How does a small protein hold on to a surface where greasy side chains sit among charged ones? That was the problem posed by a site on a DUF3316 domain-containing protein from Vibrio sp. TH_r3. A helix and its neighbouring loops put a phenylalanine and a leucine close to lysine, arginine and aspartate, mixing groups that gain from being buried with groups that are costly to pull out of water.

The target sequence: MKKLLTMAVTTLLISSTAFASMVTSTSTLNTKDFDTKTQAYEAGFILADSLSNKTDFQLQKDLRVLDGSDVSINNVEVKVTELATDPNTISYRAELEVNYSYDSNDS

The starting design, an 87-residue minibinder: SLIRELEEPNRRRKGLSPEAMENFADAIFAGDAAGFERVLRQNGLRLTISLDDLQRRIDAAAPEITSMENAYFLAGMILFQHVRPAN

The predicted pose of the binder on its target:
């Protein structure tokens, strides 16, 4: 846990498109792997729906926003990716492409 | 953007021992801005905001600090936003 948390603190990805202390960026959130595409889509849309119930702190943590606050979700797109680790093992995960904006605390 | 995000505070965090990171998170979990600043000084770092402002931020986040994981994340935000080398 401590090693993972330390690594998480040192990693940050941000894209900026506008400057009036507003930052717009995208991140990918994933579900776990499932045996069927239907299960992956179901989990993906549940995860997407859950974003509307998260606090600002929880959104910052999920989206790895270290330099700001007041996160607003602009768009969420759910895709399902097929994964194979060998010819007889196929699994699926949902990938959420999350577009969001936040107020940068950058001075 | 990765370079900008990680330049100053990431170099400090990459040089910080796991023990130092735990001490930062422990201070956050305890609600103790003075303790956080003490760990900063022990590691050659300083706040760019007042101790009172840091305490207010920690107090405001207290309802969210329900786990050490969340304490680590807030510590990371503070280290990124409000901390510089002491020199």
């Amino acid at each position: 846990m401590k090693k993972l948390l330390t690594m998480a603190v040192t990693t940050l990805l941000i894209s900026s498109t506008a400057f009036a202390s507003m930052v717009t960026s995208t991140s990918t959130l994933n579900t776990k792997d499932f045996d069927t595409k239907t299960q992956a889509y179901e989990a993906g849309f549940i995860l997407a729906d859950s974003l509307s119930n998260k606090t600002d702190f929880q959104l910052q943590k999920d989206l790895r926003v270290l330099d700001g606050s007041d996160v607003s979700i602009n768009n969420v797109e759910v895709k399902v990716t097929e994964l194979a680790t060998d010819p007889n093992t196929i699994s699926y995960r949902a990938e959420l492409e999350v577009n969001y904006s936040y107020d940068s605390n950058d001075s | 953007s990765l370079i900008r995000e990680l330049e100053e505070p990431n170099r400090r965090r990459k040089g910080l021992s796991p023990e130092a990171m735990e001490n930062f998170a422990d201070a956050i979990f305890a609600g103790d801005a003075a303790g956080f600043e003490r760990v900063l000084r022990q590691n050659g770092l300083r706040l760019t905001i007042s101790l009172d402002d840091l305490q207010r931020r920690i107090d405001a986040a207290a309802p969210e600090i329900t786990s050490m994981e969340n304490a680590y994340f807030l510590a990371g935000m503070i280290l990124f936003q409000h901390v510089r080398p002491a020199n």

Every structure and effect described here came from computer prediction, not measurement.

The starting binder made most of its contacts through helix 5. Its Asn70, Phe73, Leu74 and Met77 gathered around target Phe57, joined by Glu64 and Ile65 from just before that helix. Binder Glu69 and Asn70 engaged target Lys61, while binder Phe73, Met77, Phe80 and Gln81 met the target loop at Leu66. Each mutant was built from the running best and compared with it, and only improvements were carried forward.

Following E64N, predicted binding to the target was reduced. Glu64, on binder helix 4, had hydrogen-bonded to target Thr55 and rested against both Thr55 and Phe57. Asparagine kept the hydrogen bond and the Phe57 contact, but the binder shifted and the packing against Thr55 was lost. The shorter side chain may have covered this spot less well.

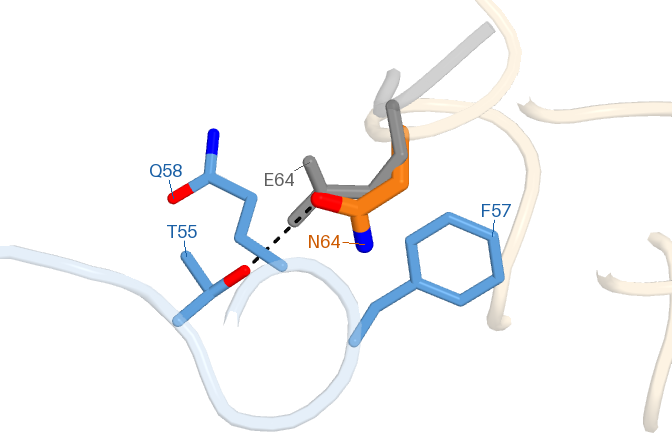
E64N beside target Thr55, Phe57 and Gln58, with the old side chain in gray, the new one in orange and target residues in blue. Throughout, dashed lines are the polar contacts of just the one model drawn; the text goes by what most predictions agree on, which may be fewer bonds.

The thing to know about E5R is that it left the modelled interaction about as strong as before. Glu5, on binder helix 1, had no stable partner. In a shifted pose, the new arginine lay against target Arg64, where repulsion between positive charges may have cancelled any benefit from packing.

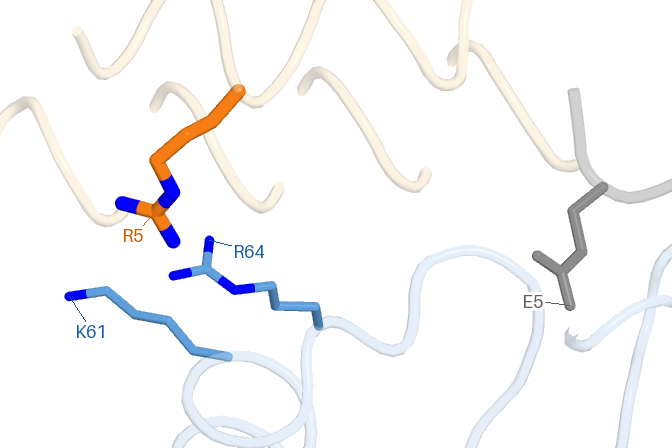
E5R near target Lys61 and Arg64, with the old binder overlaid on the new pose.

Next came R4N/Y72H/M77I, and computed binding was sharply diminished. Binder Arg4 and Tyr72 had made no lasting contacts, whereas Met77 had spanned target Phe57 and Leu66. Trading flexible methionine for branched isoleucine is the natural suspect, but the mutations came together and the mutant could not be placed reliably on the target.

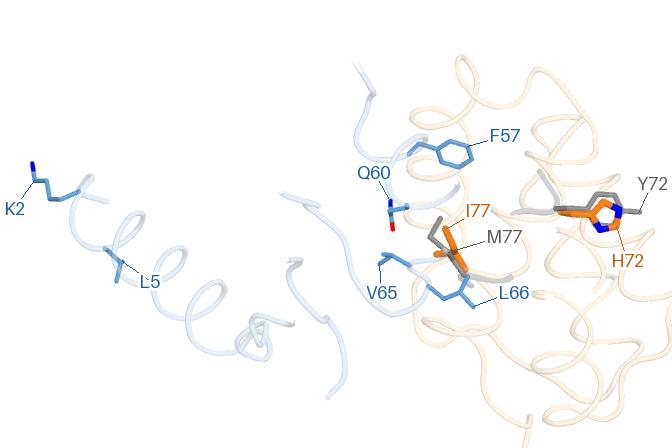
M77I and Y72H, with target residues including Phe57, Gln60, Val65 and Leu66.

The N10S/R13M/F73Y mutant was one to drop: it was predicted to bind far worse, with no dependable binding arrangement. Binder Asn10 and Arg13 had not steadily touched the target, but Phe73 had nestled among target Phe57, Gln60, Lys61 and Leu66. An added hydroxyl might be hard to accommodate there, though F73Y was never tested alone.

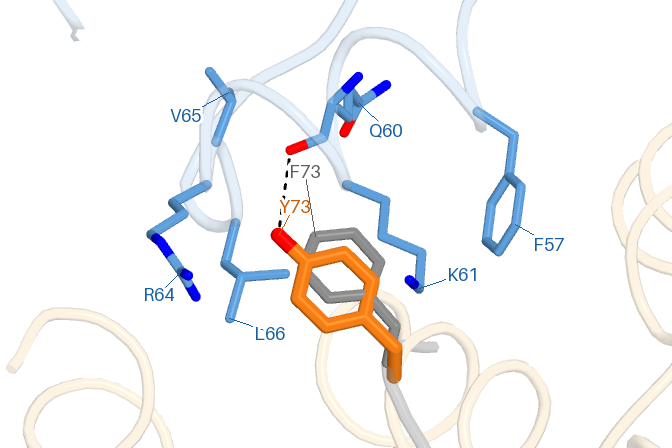
F73Y among target Phe57, Gln60, Lys61, Arg64, Val65 and Leu66.

Bottom line on E5Y/L74G/F80K: much poorer predicted binding, and an uncertain pose. Binder Leu74 had leaned on target Phe57, and binder Phe80 on target Leu12, Leu66 and Asp67. Glycine removes a side chain and tends to loosen a helix, while lysine brings charge to a largely oily contact. Either could have hurt, and a role for the tyrosine on helix 1 could not be excluded.

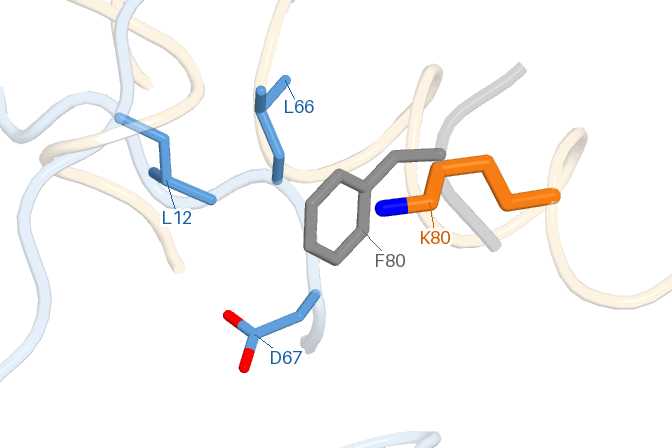
F80K with target Leu12, Leu66 and Asp67, the mutant overlaid on the earlier pose.

Following Q81A, modelled binding fell steeply. Gln81, at the end of binder helix 5, had hydrogen-bonded to the backbone of target Leu66 and to target Asn105. Alanine's methyl group could make neither bond, and the binder shifted. As a lone mutation, this was good evidence that the glutamine served as a polar anchor.

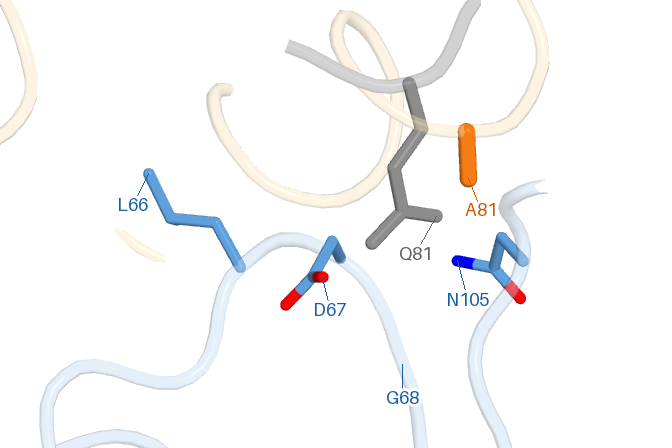
Q81A beside target Leu66, Asp67, Gly68 and Asn105.

What mattered about E5V was that it left predicted affinity essentially alone. The pose moved, but neither glutamate nor valine at this helix 1 position held a consistent contact with the target.

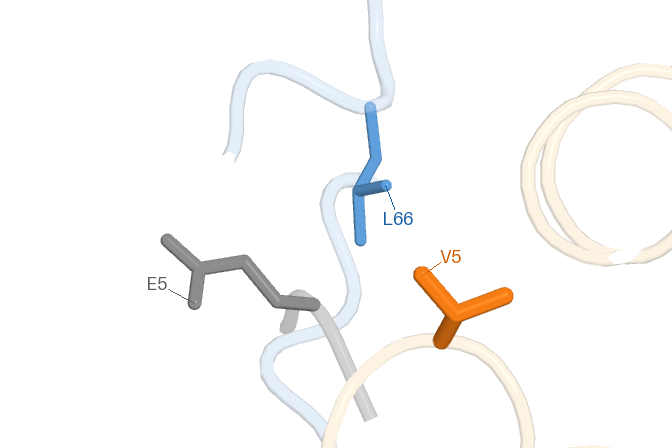
E5V and target Leu66, with the old binder overlaid on the new pose.

When E22R/N70D/F80P was examined, computed binding was diminished. Binder position 22, on helix 2, stayed out of contact. The new Asp70 kept its contact with target Phe57 and formed a salt bridge to target Lys61, but proline gave up all of Phe80's packing.

As the pose shifted, binder Leu6 and Arg13 reached the target's Leu66 loop. Meanwhile, binder Glu64 lost its packing on target Thr55, Glu69 its salt bridge to target Lys61, and Gln81 its bond to the target backbone. Proline may have distorted the end of helix 5, although its effect could not be separated from the others.

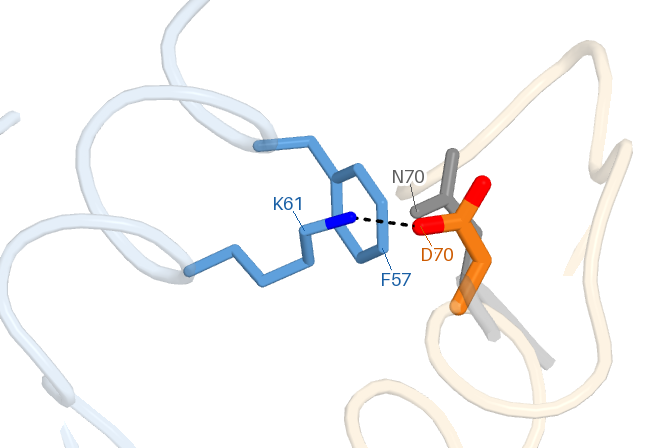
N70D beside target Phe57 and Lys61.

The R13K mutant was a keeper, predicted to bind better, and it became the running best. Neither arginine nor lysine at this helix 1 position steadily touched the target, so direct contacts did not explain the gain. The pose did shift, and later mutants started from that new arrangement.

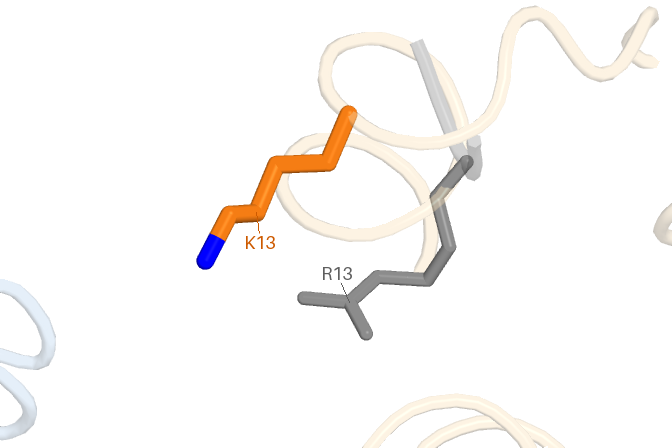
R13K, with the old binder overlaid on the new pose and no target residue close enough to draw.

The bottom line on E64R was far poorer expected binding. Binder Glu64 had still been bonded to target Thr55 and lying against Phe57, and with arginine no trustworthy pose emerged. A longer side chain of opposite charge probably could not reproduce that fit.

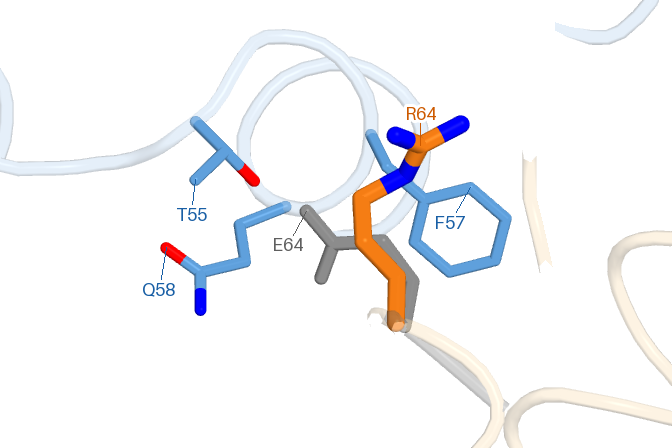
E64R with target Thr55, Phe57 and Gln58, the mutant overlaid on the earlier pose.

After F80Y, predicted binding was reduced. In the running best, binder Phe80 touched target Leu13, Leu66 and Asp67. Tyrosine kept the last two but lost Leu13 as the binder moved, suggesting that a ring extended by a polar hydroxyl fitted less comfortably.

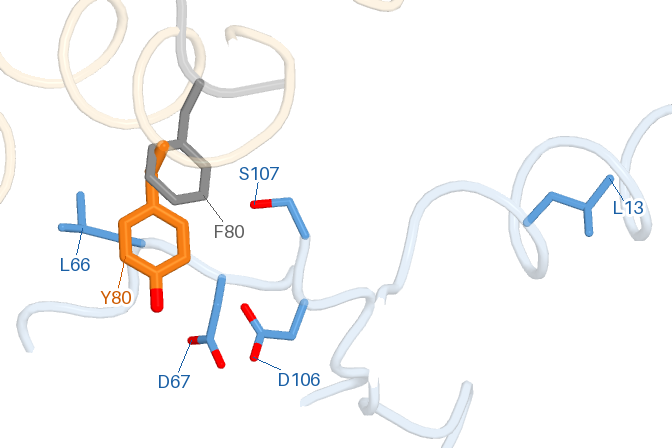
F80Y among target Leu13, Leu66, Asp67, Asp106 and Ser107.

The thing to know about L2D is that it made little difference to modelled binding. In the running best, Leu2 on binder helix 1 lay against target Lys61 and Arg64. Aspartate lost that packing and, in the shifted pose, paired with neither positive charge. The leucine's contacts therefore seemed dispensable.

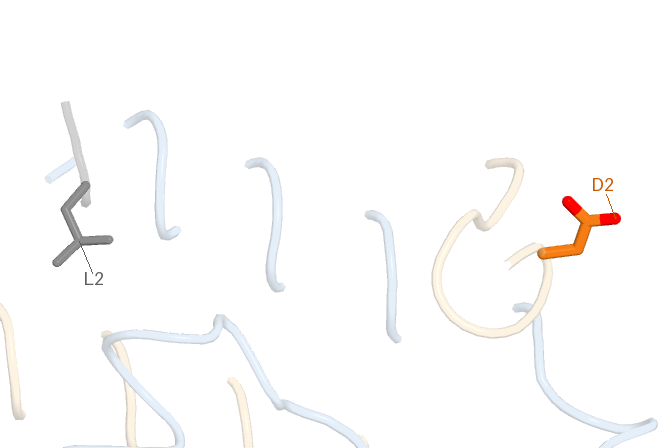
L2D, with the old binder overlaid on the new pose and no target residue within drawing range.

Next to be examined was E5K, which diminished predicted binding. In the R13K background, binder Glu5 formed a salt bridge with target Arg64. Lysine found no stable contact, and the pose changed. Losing that bridge could explain why this mutation hurt when arginine and valine had been tolerated earlier, before there was a bridge to lose.

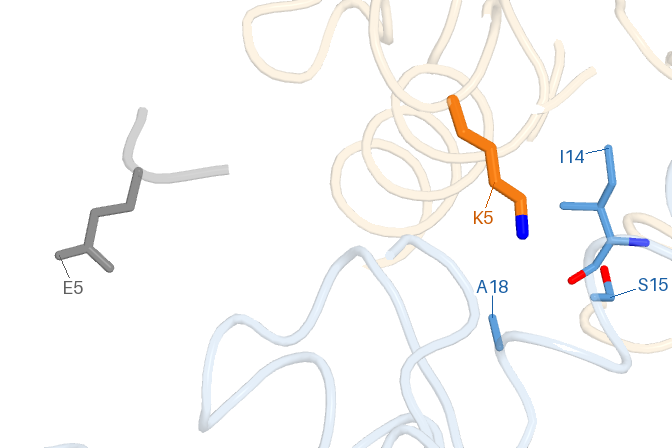
E5K with target Ile14, Ser15 and Ala18, the old binder overlaid on the new pose.

The E64D/M77Q/Q81L mutant was one to discard, with far weaker computed binding and no reliable pose. It shortened the side chain that reached target Thr55 and put a polar amide where methionine had touched target Phe57 and Leu66. It also removed the glutamine that bonded to target Leu66 and Asn105 and rested on Asp67. Given Q81A, that last loss may have been enough, but all three could have contributed.

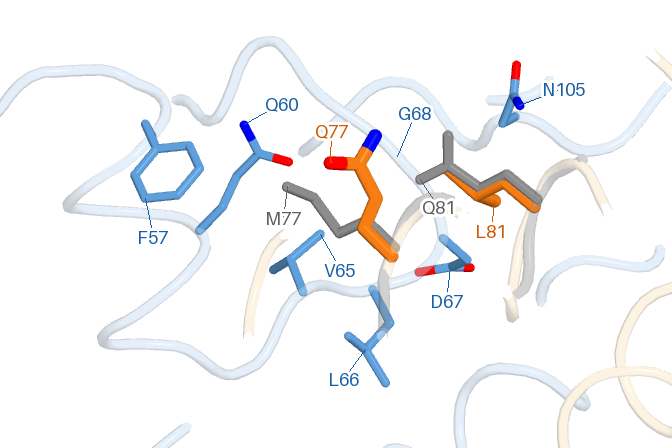
Q81L and M77Q with target residues including Phe57, Leu66, Asp67 and Asn105, the mutant overlaid on the earlier pose.

Bottom line on N70Q: much poorer predicted binding. Asn70, early in binder helix 5, had fitted against target Phe57 and Lys61 while hydrogen-bonding to the lysine. Glutamine offers the same amide one carbon farther out, yet the mutant could not be positioned with confidence. Length appeared to matter here.

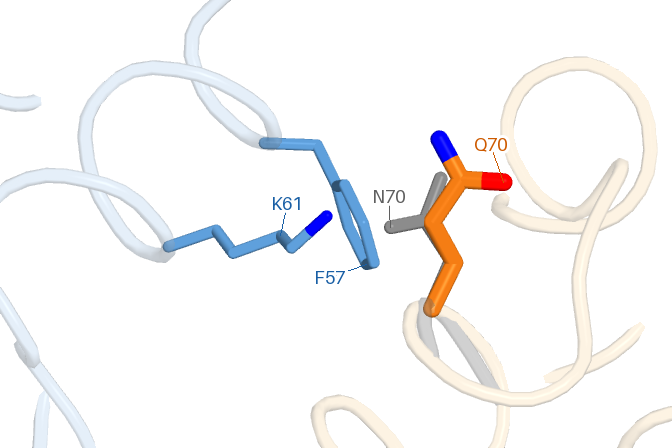
N70Q with target Phe57 and Lys61, the mutant overlaid on the earlier pose.

Following N70M, expected binding was greatly reduced, and the pose was again uncertain. Methionine might seem a good neighbour for target Phe57, but it is longer than asparagine and lacks the oxygen that could accept a hydrogen bond from target Lys61.

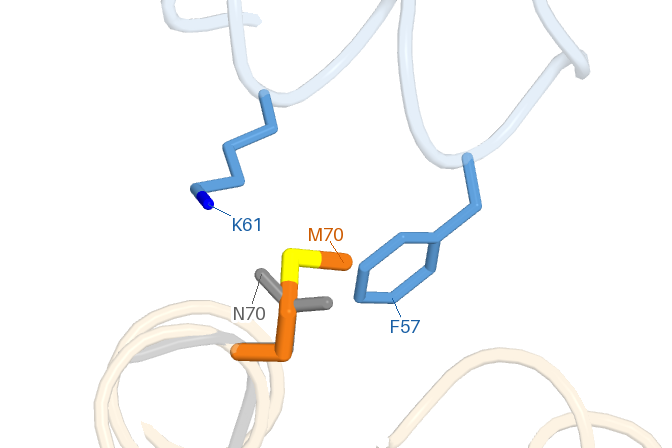
N70M with target Phe57 and Lys61, the mutant overlaid on the earlier pose.

The point to take from N70Y is that it severely weakened the modelled interaction. No convincing complex emerged with a bulky ring in place of the small amide beside target Phe57 and Lys61. Glutamine, methionine and tyrosine differ in chemistry but are all larger than asparagine, which suggested limited room.

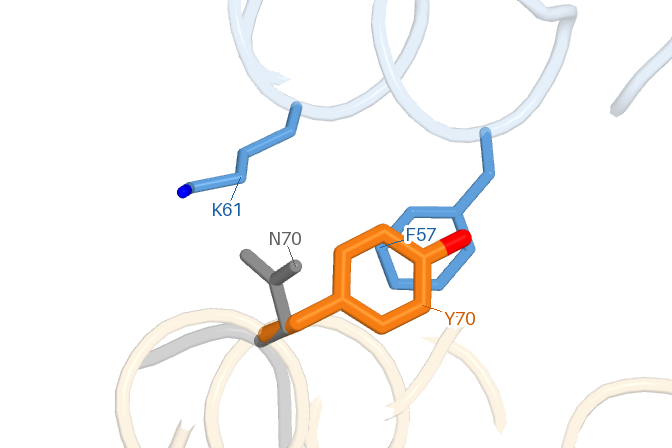
N70Y with target Phe57 and Lys61, the mutant overlaid on the earlier pose.

Then F80T was examined. Predicted binding was enhanced, and the mutation joined R13K in the running best. Threonine gave up target Leu13 but stayed against Leu66 and Asp67, and it gained backbone hydrogen bonding with Ser107, the target's last residue. Binder Gln81 also picked up a bond to the backbone of target Gly68. Tyrosine had lost the same leucine contact without such gains, so the smaller side chain may have helped by letting the binder settle into a different pose.

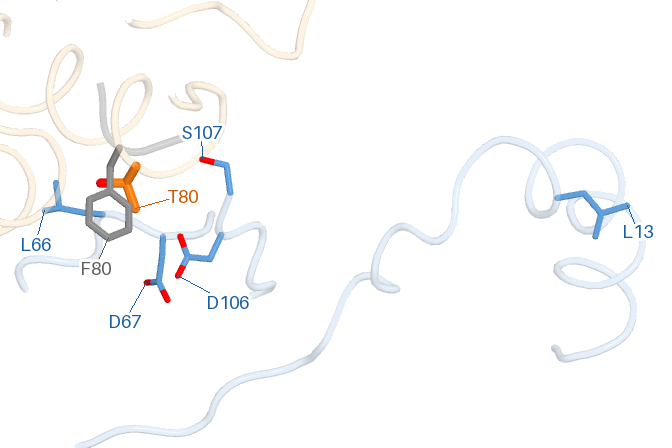
F80T among target Leu13, Leu66, Asp67, Asp106 and Ser107.

The P9L/N70D/M77K mutant was a keeper, computed to bind better, and all three mutations were carried forward. On binder helix 1, Leu9 only grazed target Leu66, as proline had. Binder Asp70 stayed against target Phe57 and exchanged its hydrogen bond and packing with target Lys61 for a salt bridge, adding charge without adding length.

Binder Lys77 lost methionine's contact with target Phe57 but kept Leu66, and it hydrogen-bonded to target Gln60 and the Gly68 backbone, while binder Gln81 lost its own bond to that glycine. Lysine's oily stem and polar tip plausibly suited this mixed surface. Still, no single mutation could claim the gain, and N70D had also appeared in a mutant that fared worse.

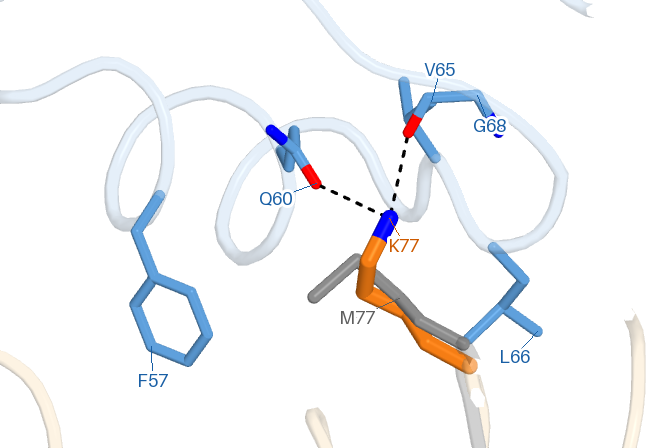
M77K among target Phe57, Gln60, Val65, Leu66 and Gly68.

That mutant was the best design overall. It carried P9L/R13K/N70D/M77K/F80T, had a confidently modelled interface, and was predicted to bind far better than the starting design.

The final sequence: SLIRELEELNRRKKGLSPEAMENFADAIFAGDAAGFERVLRQNGLRLTISLDDLQRRIDAAAPEITSMEDAYFLAGKILTQHVRPAN

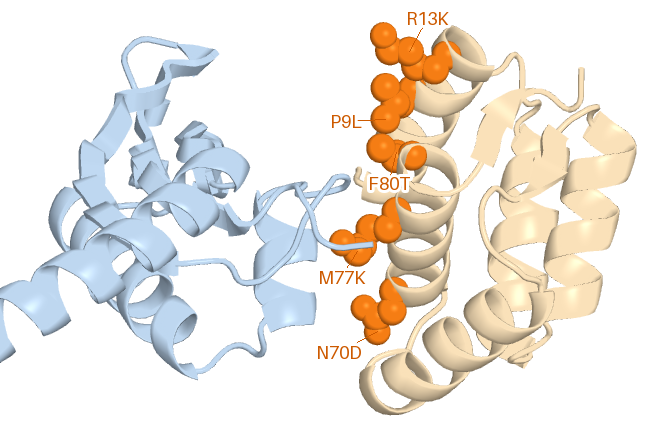
The whole final complex, with the target in pale blue, the binder in pale orange and side chains that differ from the start as orange spheres.

For this target, the predictions favored a hydrophobic centre surrounded by well-fitted polar contacts. Binder Ile65, Phe73 and Leu74 covered target Phe57, with Phe73 also reaching target Val65 and Leu66. Acidic side chains met the target's positive charges: binder Glu69 and Asp70 at Lys61, and binder Glu5 at Arg64. Single mutations supported glutamate at binder position 64, facing target Thr55, and glutamine at 81, gripping the target's loop backbone. They also favored small threonine over an aromatic ring at 80 and, for unclear reasons, lysine over arginine at 13. Position 77 accommodated long, unbranched methionine or lysine, the latter tested only in combination.

The predictions argued against enlarging binder position 70, replacing Glu64, removing the Gln81 amide, or reversing the charge at position 5 once it had paired with target Arg64. More tentatively, since these changes came only in groups, they discouraged a hydroxyl on Phe73 and helix-breaking glycine or proline along the binding face of helix 5.